The target is TsaE from Alphaproteobacteria, a protein that helps make the tRNA modification threonylcarbamoyladenosine.

Target sequence: MYQLLKKKLDLDQLNILANDIALNSNCGDLLLLKGELGAGKTSFCRFFINSMYEKYSLPKPKIIRSPSFPILINYKIKNFEIFHYDFYRLKNVNELRELNIFENIQKNITLIEWPEIILRYKNITNYYLLNFKIINLKLRQIEIFHNNKAKLQDVYR

The site spans a helical stretch from Asp12 to Ile21, neighboring strand and loop residues including Leu4, Leu5, Lys7 and Asp10, and the C-terminal tail ending in Tyr156 and Arg157. The binder is a nanobody, numbered sequentially along its chain rather than by an antibody scheme.

Starting binder: QVQLVETGGGLVQPGGSLKLSCAASGSTISKSNMGWYRQAPGKQRELVATMYNNGRTKSEDSVKGRFTISRDNAKNTVYLQMNSLKPEDTAVYYCNAQKSLLSPIQYWGQGTQVTVSS

Predicted starting complex, target first:
Amino acid sequence: MYQLLKKKLDLDQLNILANDIALNSNCGDLLLLKGELGAGKTSFCRFFINSMYEKYSLPKPKIIRSPSFPILINYKIKNFEIFHYDFYRLKNVNELRELNIFENIQKNITLIEWPEIILRYKNITNYYLLNFKIINLKLRQIEIFHNNKAKLQDVYR
Amino acid sequence: QVQLVETGGGLVQPGGSLKLSCAASGSTISKSNMGWYRQAPGKQRELVATMYNNGRTKSEDSVKGRFTISRDNAKNTVYLQMNSLKPEDTAVYYCNAQKSLLSPIQYWGQGTQVTVSS
């Protein structure tokens, strides 16, 4: 894992960070968001999805919320989708297999909140890992890693 | 090559105003996070104001209400309007550009001196 960022950010800076990542994201990208409840994972996903719609000159979705109940909410962008998963309620690997996640990763962009169960798979590659920690009411500490060294060089460009 | 050139510094009396300019070349300021920093003699360089690539601005507590960052995209220039100047605002003021919060690469101007004195 290669560290891209470790920084304390407020909500506005989190929005800017999500936009930066979205501008550099393509189909096949996987973003795994770890952190406690209220640490900013869903806010990041909202900012990212809105930034992707702006990137493609599309009107933004009216509502973007955590998919805790449906486990998945998808957002269509021209020829691909953004898959927004929340695994908080998943109990075992069999439930994960029923979601067909691995079949869709290469063709789409995938965001996963509470990703611990999928991190047990040896064959996942080319992903961001984002760790969110609450510092106080305004600030969150965000750590960003990528498992592919080439991504470190792309960010430095 | 990205270059940043600050202008508008000078000597001003306490309570006065100055407007600093930072003209950019080799990069588009509307796609970058732009900042104004200052460094007083014997002190560390400190951030005073930020213009993010989405157009949002932030002024730090030490200058809140007195300093305002703005930009003119057509001139590829960022500004710092400094009002109600105090002797403790005396410093070299630097313009800074950073393409992304993920990038460690920052560009700095050479600075412009601001002196607040009677």

Every structure and outcome here is a computed prediction, untested by experiment. Each mutant is built on the best design so far, the current lead, and compared with it. That is initially the starting binder, which has no reliable placement on the target.

## Tyrosine at 104

Suppose we keep only edits that improve predicted binding. Does tyrosine in place of Pro104, a CDR3 residue with no dependable contacts, qualify? It doesn't; predicted binding goes down. The mutant's placement is also uncertain, so contacts can't explain why.

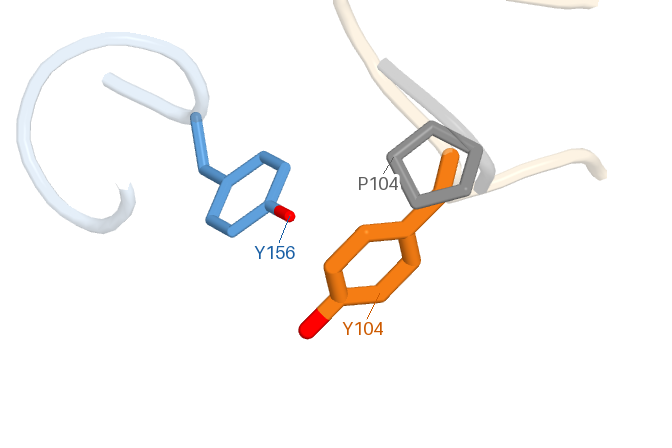
Tyrosine in place of Pro104 near the target's Tyr156, with the old side chain gray, the new one orange and target residues blue. Here and below, any dashes link polar atoms that lie close in one sampled model; a bond that most other predictions lack is treated as absent in the text.

## Tyrosine at 105

With tyrosine in place of Ile105, its equally unplaced CDR3 neighbor, is the binder a weaker or stronger partner? Apparently neither, as modelled. The pose stays unresolved, and the lead stands.

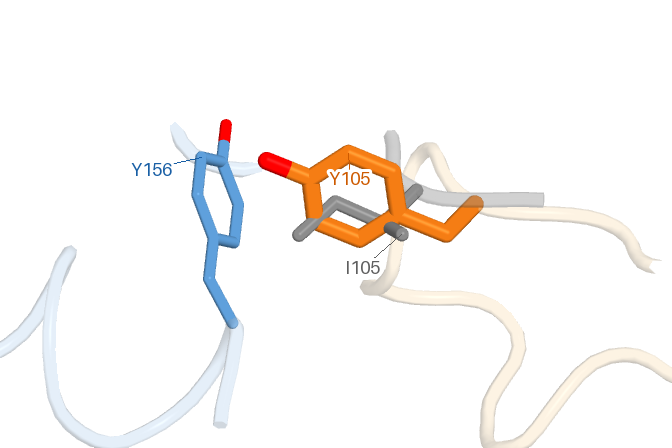
Tyrosine in place of Ile105, with the target's Tyr156.

## Edits across the CDRs

This mutant has methionine in place of Asn33 (CDR1), valine in place of Tyr52 (CDR2), and tyrosines in place of Leu102 and Pro104 (CDR3), none with established contacts. Does the set damage binding? It does; predicted binding suffers. No trustworthy pose emerges, and no single edit can be blamed.

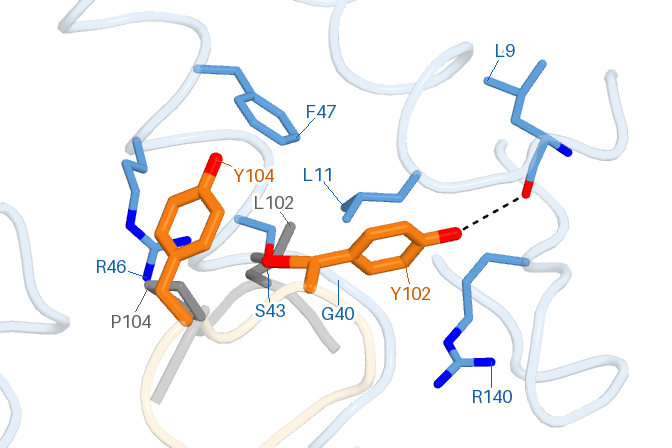
Tyrosines in place of Leu102 and Pro104, with the old binder overlaid on the new pose near the target's Leu9, Arg46 and Phe47.

## Phenylalanine at 102

Would phenylalanine in place of Leu102 alone, still without a known partner, harm the interface? Yes, binding is expected to suffer. The ring is bulkier and flatter than leucine, but with the pose unsettled, poor fit is only a guess.

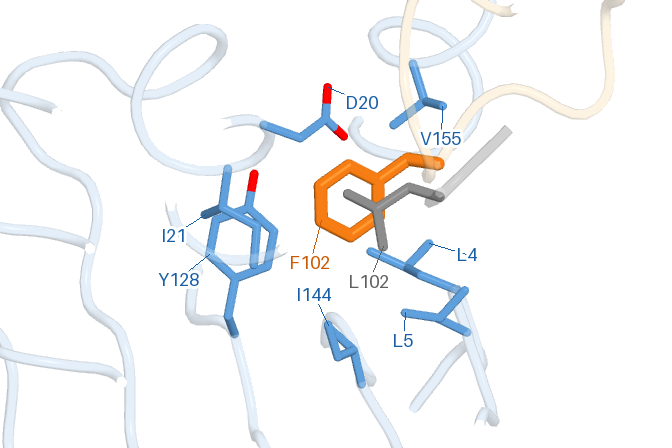
Phenylalanine in place of Leu102, near the target's Leu4, Leu5 and Ile21.

## Histidine at 101

CDR3's Leu101 has no reliable contacts either. Is binding preserved with histidine in place of Leu101? No, the prediction is reduced binding, and the polar ring brings no clearer placement.

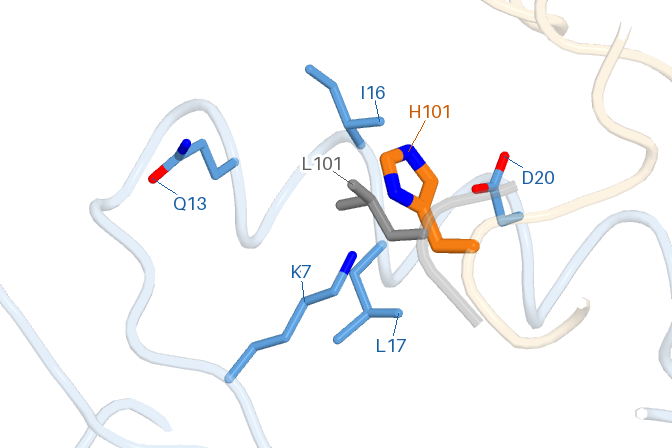
Histidine in place of Leu101, near the target's Ile16, Leu17 and Asp20.

## Lysine at 101

What does lysine in place of Leu101, the same unplaced residue, do to the interaction? It loosens it in the model. Adding a positive charge leaves the pose in doubt.

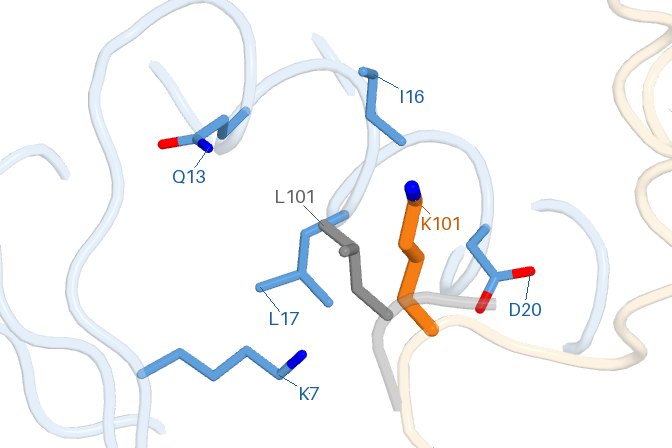
Lysine in place of Leu101, near the target's Lys7, Ile16 and Asp20.

## Proline at 101

Does proline in place of Leu101 earn a spot? It doesn't; predicted binding falls, again without a dependable pose. Three unlike replacements all trail leucine, suggesting that its flexible hydrophobic side chain suits this position.

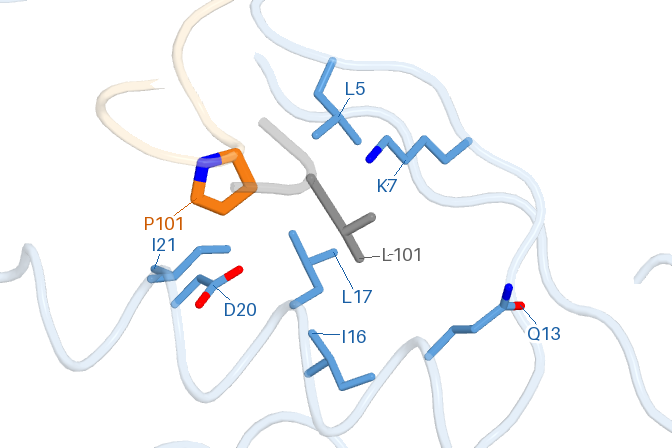
Proline in place of Leu101, near the target's Ile16, Leu17 and Ile21.

## Isoleucine at 57

Thr57 lies in CDR2, with no contacts we can trust. Does isoleucine in place of Thr57 make a weaker or stronger partner? Stronger, the prediction says, and this becomes the current lead. The binder now has a credible pose, yet Ile57 makes no lasting target contact, so its effect may be indirect.

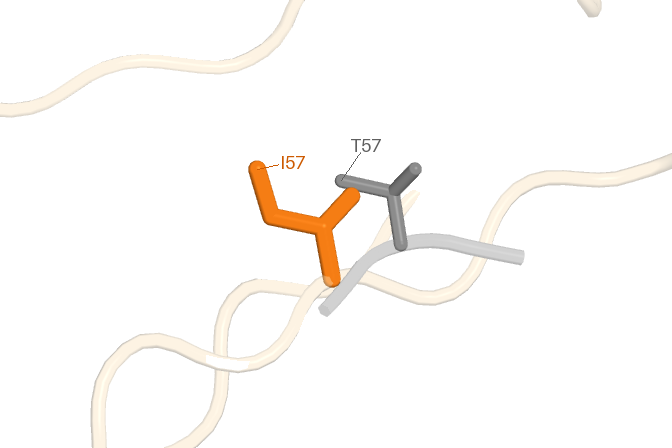
Isoleucine in place of Thr57, with no target residue close enough to draw.

## Tyrosine at 56

In the current lead, CDR2's Arg56 rests against the target's Ile16. Does tyrosine in place of Arg56 damage binding? It doesn't; predicted binding improves greatly, and the edit is carried forward.

Tyr56 hydrogen bonds to the target's Asp10 and lies against Asp10 and Asp12, while the binder's Asn54 picks up Ile16. Arginine might seem the natural partner for aspartates, but it wasn't engaging them. Tyrosine's rigid ring probably holds its hydroxyl where Asp10 can accept the bond.

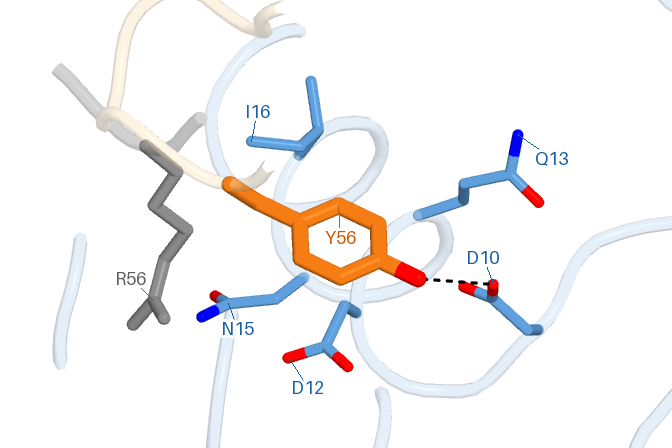
Tyrosine in place of Arg56, with the target's Asp10, Asp12 and Ile16.

## Valine at 29

Ile29, in CDR1, has no persistent contact with the target. Would valine in place of Ile29 hurt the interface? No, predicted binding holds. Valine also stays off the target, which likely explains the indifference. The lead keeps isoleucine.

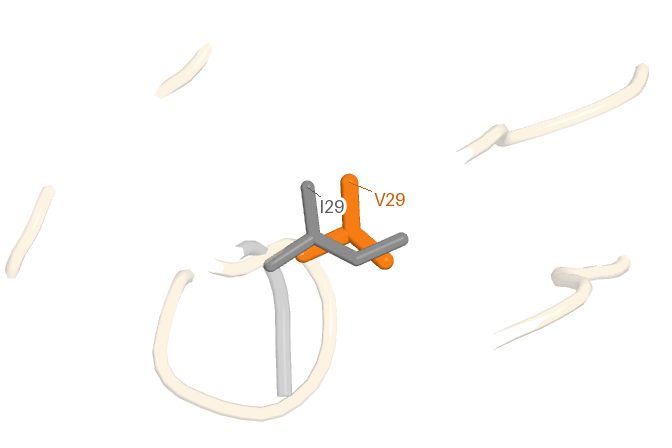
Valine in place of Ile29, with no target residue close enough to draw.

## Tyrosine at 54

CDR2's Asn54 leans on the target's Ile16. Is binding preserved with tyrosine in place of Asn54? No, it is predicted to drop.

Tyr54 keeps Ile16, reaches the target's Asn19 and hydrogen bonds to Asp20. But CDR3 shifts: Leu101 loses the target's Gln13, Pro104 loses Tyr156, and Leu102 trades Val155 for Leu4, Leu5 and Tyr156. The larger side chain may disturb the overall fit more than its new contacts repay.

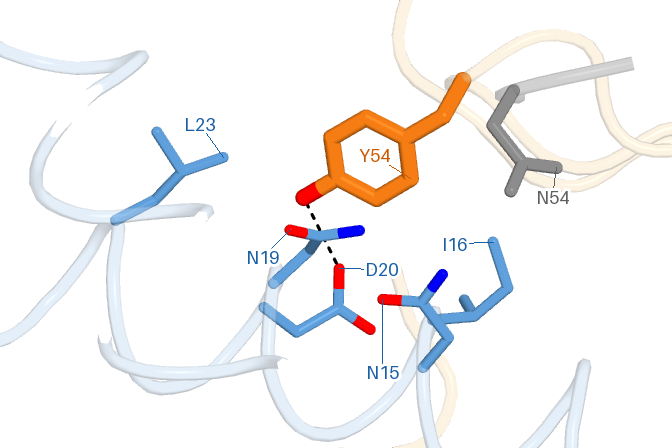
Tyrosine in place of Asn54, with the target's Ile16, Asn19 and Asp20.

## Arginine at 103

CDR3's Ser103 only grazes the target's Val155. What does arginine in place of Ser103 do? Nothing notable; the modelled interaction holds, and the lead is unchanged.

Arg103 hydrogen bonds to the target backbone at Asp154 and Arg157 and sits against Val155, while the binder's Leu102 loses the target's Ile21. The gains and the loss may cancel.

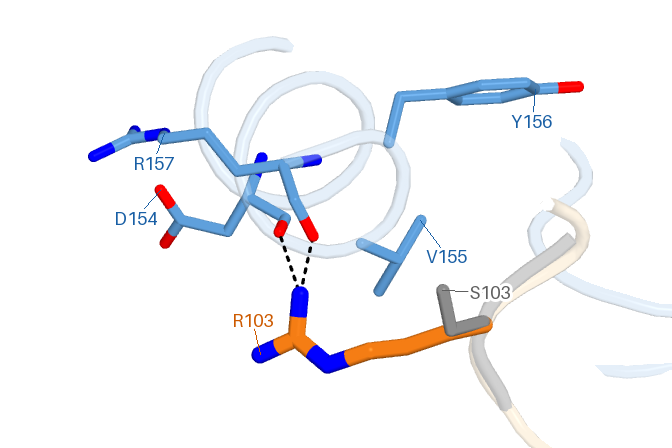
Arginine in place of Ser103, with the target's Asp154, Val155 and Arg157.

## Phenylalanine at 56

Tyr56 hydrogen bonds to the target's Asp10 and touches Asp12. Does phenylalanine in place of Tyr56 make the cut? It doesn't; predicted binding declines. The ring touches Asp12 and Ile16 but loses Asp10. Since only the hydroxyl is removed, that hydrogen bond probably matters.

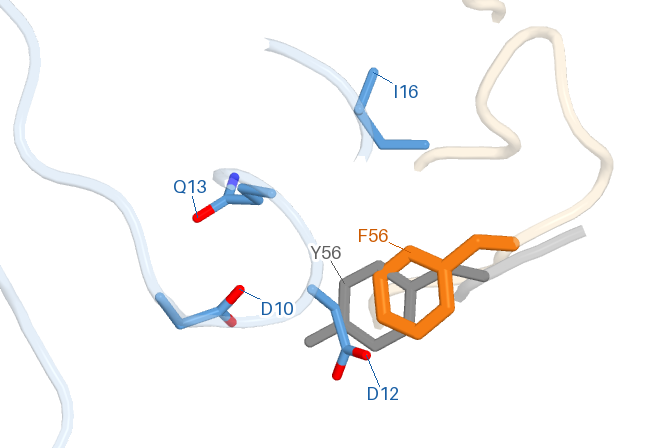
Phenylalanine in place of Tyr56, with the target's Asp10, Asp12 and Ile16.

## Edits in CDR2 and CDR3

Here we have proline in place of Tyr56, phenylalanines in place of Leu101 and Leu102, and tryptophan in place of Pro104. On the target, Tyr56 engages Asp10 and Asp12; Leu101 touches Gln13, Ile16 and Leu17 and bonds through its backbone to Asp20; Leu102 meets Leu17, Ile21 and Val155; and Pro104 meets Tyr156. Weaker or stronger?

Far weaker, by prediction, and the pose is no longer reliable. Removing the Asp10 bond while enlarging CDR3's side chains could disrupt both loops' fit, though the edits can't be judged separately.

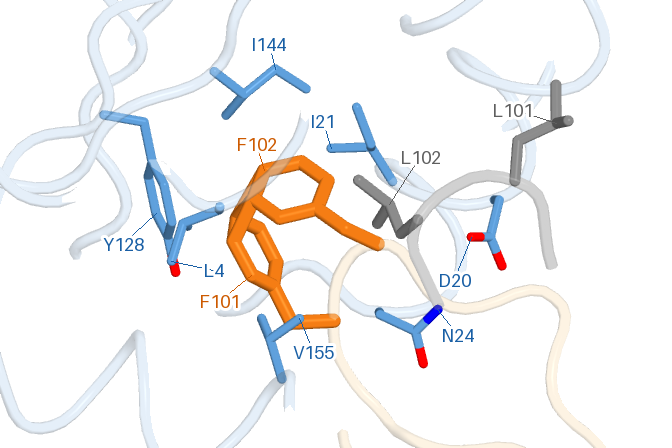
Phenylalanines in place of Leu101 and Leu102, near the target's Leu4, Asp20 and Ile21.

## Isoleucine at 56

Does isoleucine in place of Tyr56, the partner of the target's Asp10 and Asp12, damage binding? It does; predicted binding suffers badly. Ile56 touches only Ile16, and the binder's Leu101 loses the target's Gln13. Lacking both ring and hydroxyl likely costs more than lacking the hydroxyl alone.

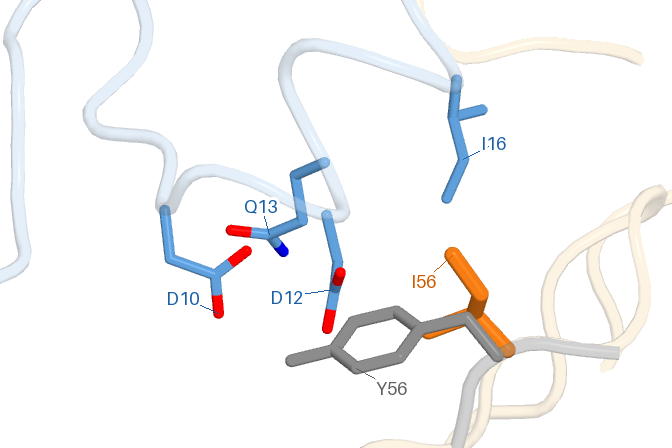
Isoleucine in place of Tyr56, with the target's Asp10, Asp12 and Ile16.

## Edits at 32, 57, 104 and 106

This mutant has tyrosine in place of Ser32 (CDR1), threonine in place of Ile57, tyrosine in place of Pro104, and histidine in place of Gln106 (CDR3). Of the old residues, only Pro104 consistently touches the target, at Tyr156. Would these edits harm the interface? No, they are predicted to benefit binding, and all four enter the current lead.

Tyr104 lies against the target's Tyr156 and Arg157 and forms a backbone-to-backbone hydrogen bond with Tyr156, which proline, lacking an amide hydrogen, could not donate. The binder's Leu101 trades the target's Gln13 for Lys7, and Leu102 trades Val155 for Leu4 and Leu5. The other edited positions stay off the target.

Tyr104 is a tempting explanation, but it isn't isolated here, and alone it set back the starting binder. Its value may depend on the surrounding design. Ile57, useful earlier, is dispensable in this combination.

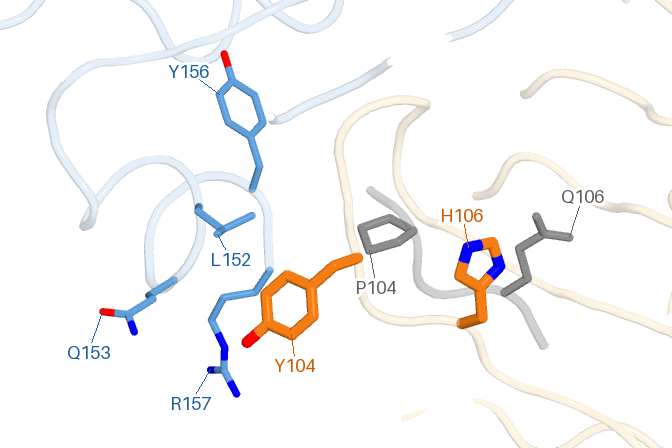
Tyrosine in place of Pro104 and histidine in place of Gln106, with the target's Gln153, Tyr156 and Arg157.

## Tryptophan at 56

Tyr56 now touches the target's Ile16 as well as Asp12 and its hydrogen bond partner, Asp10. Is binding preserved with tryptophan in place of Tyr56? No, predicted binding is sharply reduced.

Trp56 meets Asp12, Asn15 and Ile16 but misses Asp10. Elsewhere, the binder's Lys58 loses its hydrogen bond to the target's Gln13, Leu101 loses Lys7, and Tyr104 no longer rests against Tyr156. The bigger ring probably misplaces its donor and nudges the whole binder.

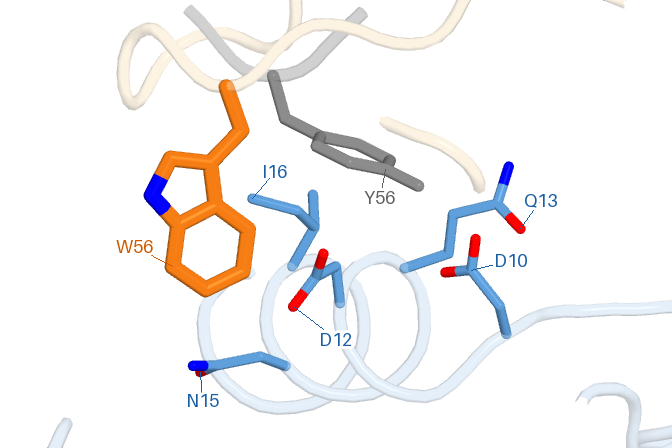
Tryptophan in place of Tyr56, with the target's Asp12, Asn15 and Ile16.

## What this target wants

The best design differs from the start by Tyr32, Tyr56, Tyr104 and His106. Its predicted binding is far better, and its modelled interface is confident.

Final binder: QVQLVETGGGLVQPGGSLKLSCAASGSTISKYNMGWYRQAPGKQRELVATMYNNGYTKSEDSVKGRFTISRDNAKNTVYLQMNSLKPEDTAVYYCNAQKSLLSYIHYWGQGTQVTVSS

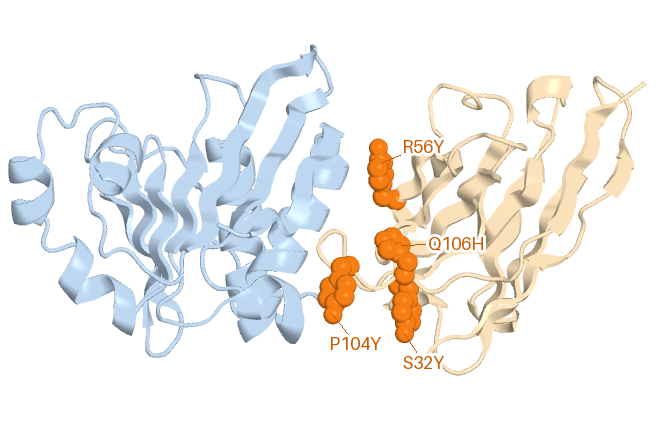
The final complex, target pale blue and binder pale orange, with side chains that differ from the start as orange spheres.

In CDR2, the predictions favor tyrosine at 56, with a ring against the target's Asp12 and Ile16 and a hydroxyl for Asp10. Beside it, Lys58 forms a salt bridge with Asp10, and both Lys58 and Tyr52 hydrogen bond to Gln13, though neither was varied alone. Compact Asn54 covers Ile16.

In CDR3, they favor leucines at 101 and 102, although single replacements were tried only before the pose settled. Leu101 meets the target's Lys7, Ile16 and Leu17, and its backbone bonds to Asp20, which Ser100 also touches. Leu102 sits in the hydrophobic patch of Leu4, Leu5, Leu17, Ile21 and Tyr156. Ser103, Tyr104 and Ile105 hold the target's tail through packing and hydrogen bonds to its backbone, with Tyr104 favored only in combination.

The predictions argue against giving up the Asp10 bond at 56, putting a large ring at 54, or replacing either leucine with the aromatic, charged or rigid residues tried. They also caution against chasing extra hydrogen bonds when those come with lost packing elsewhere.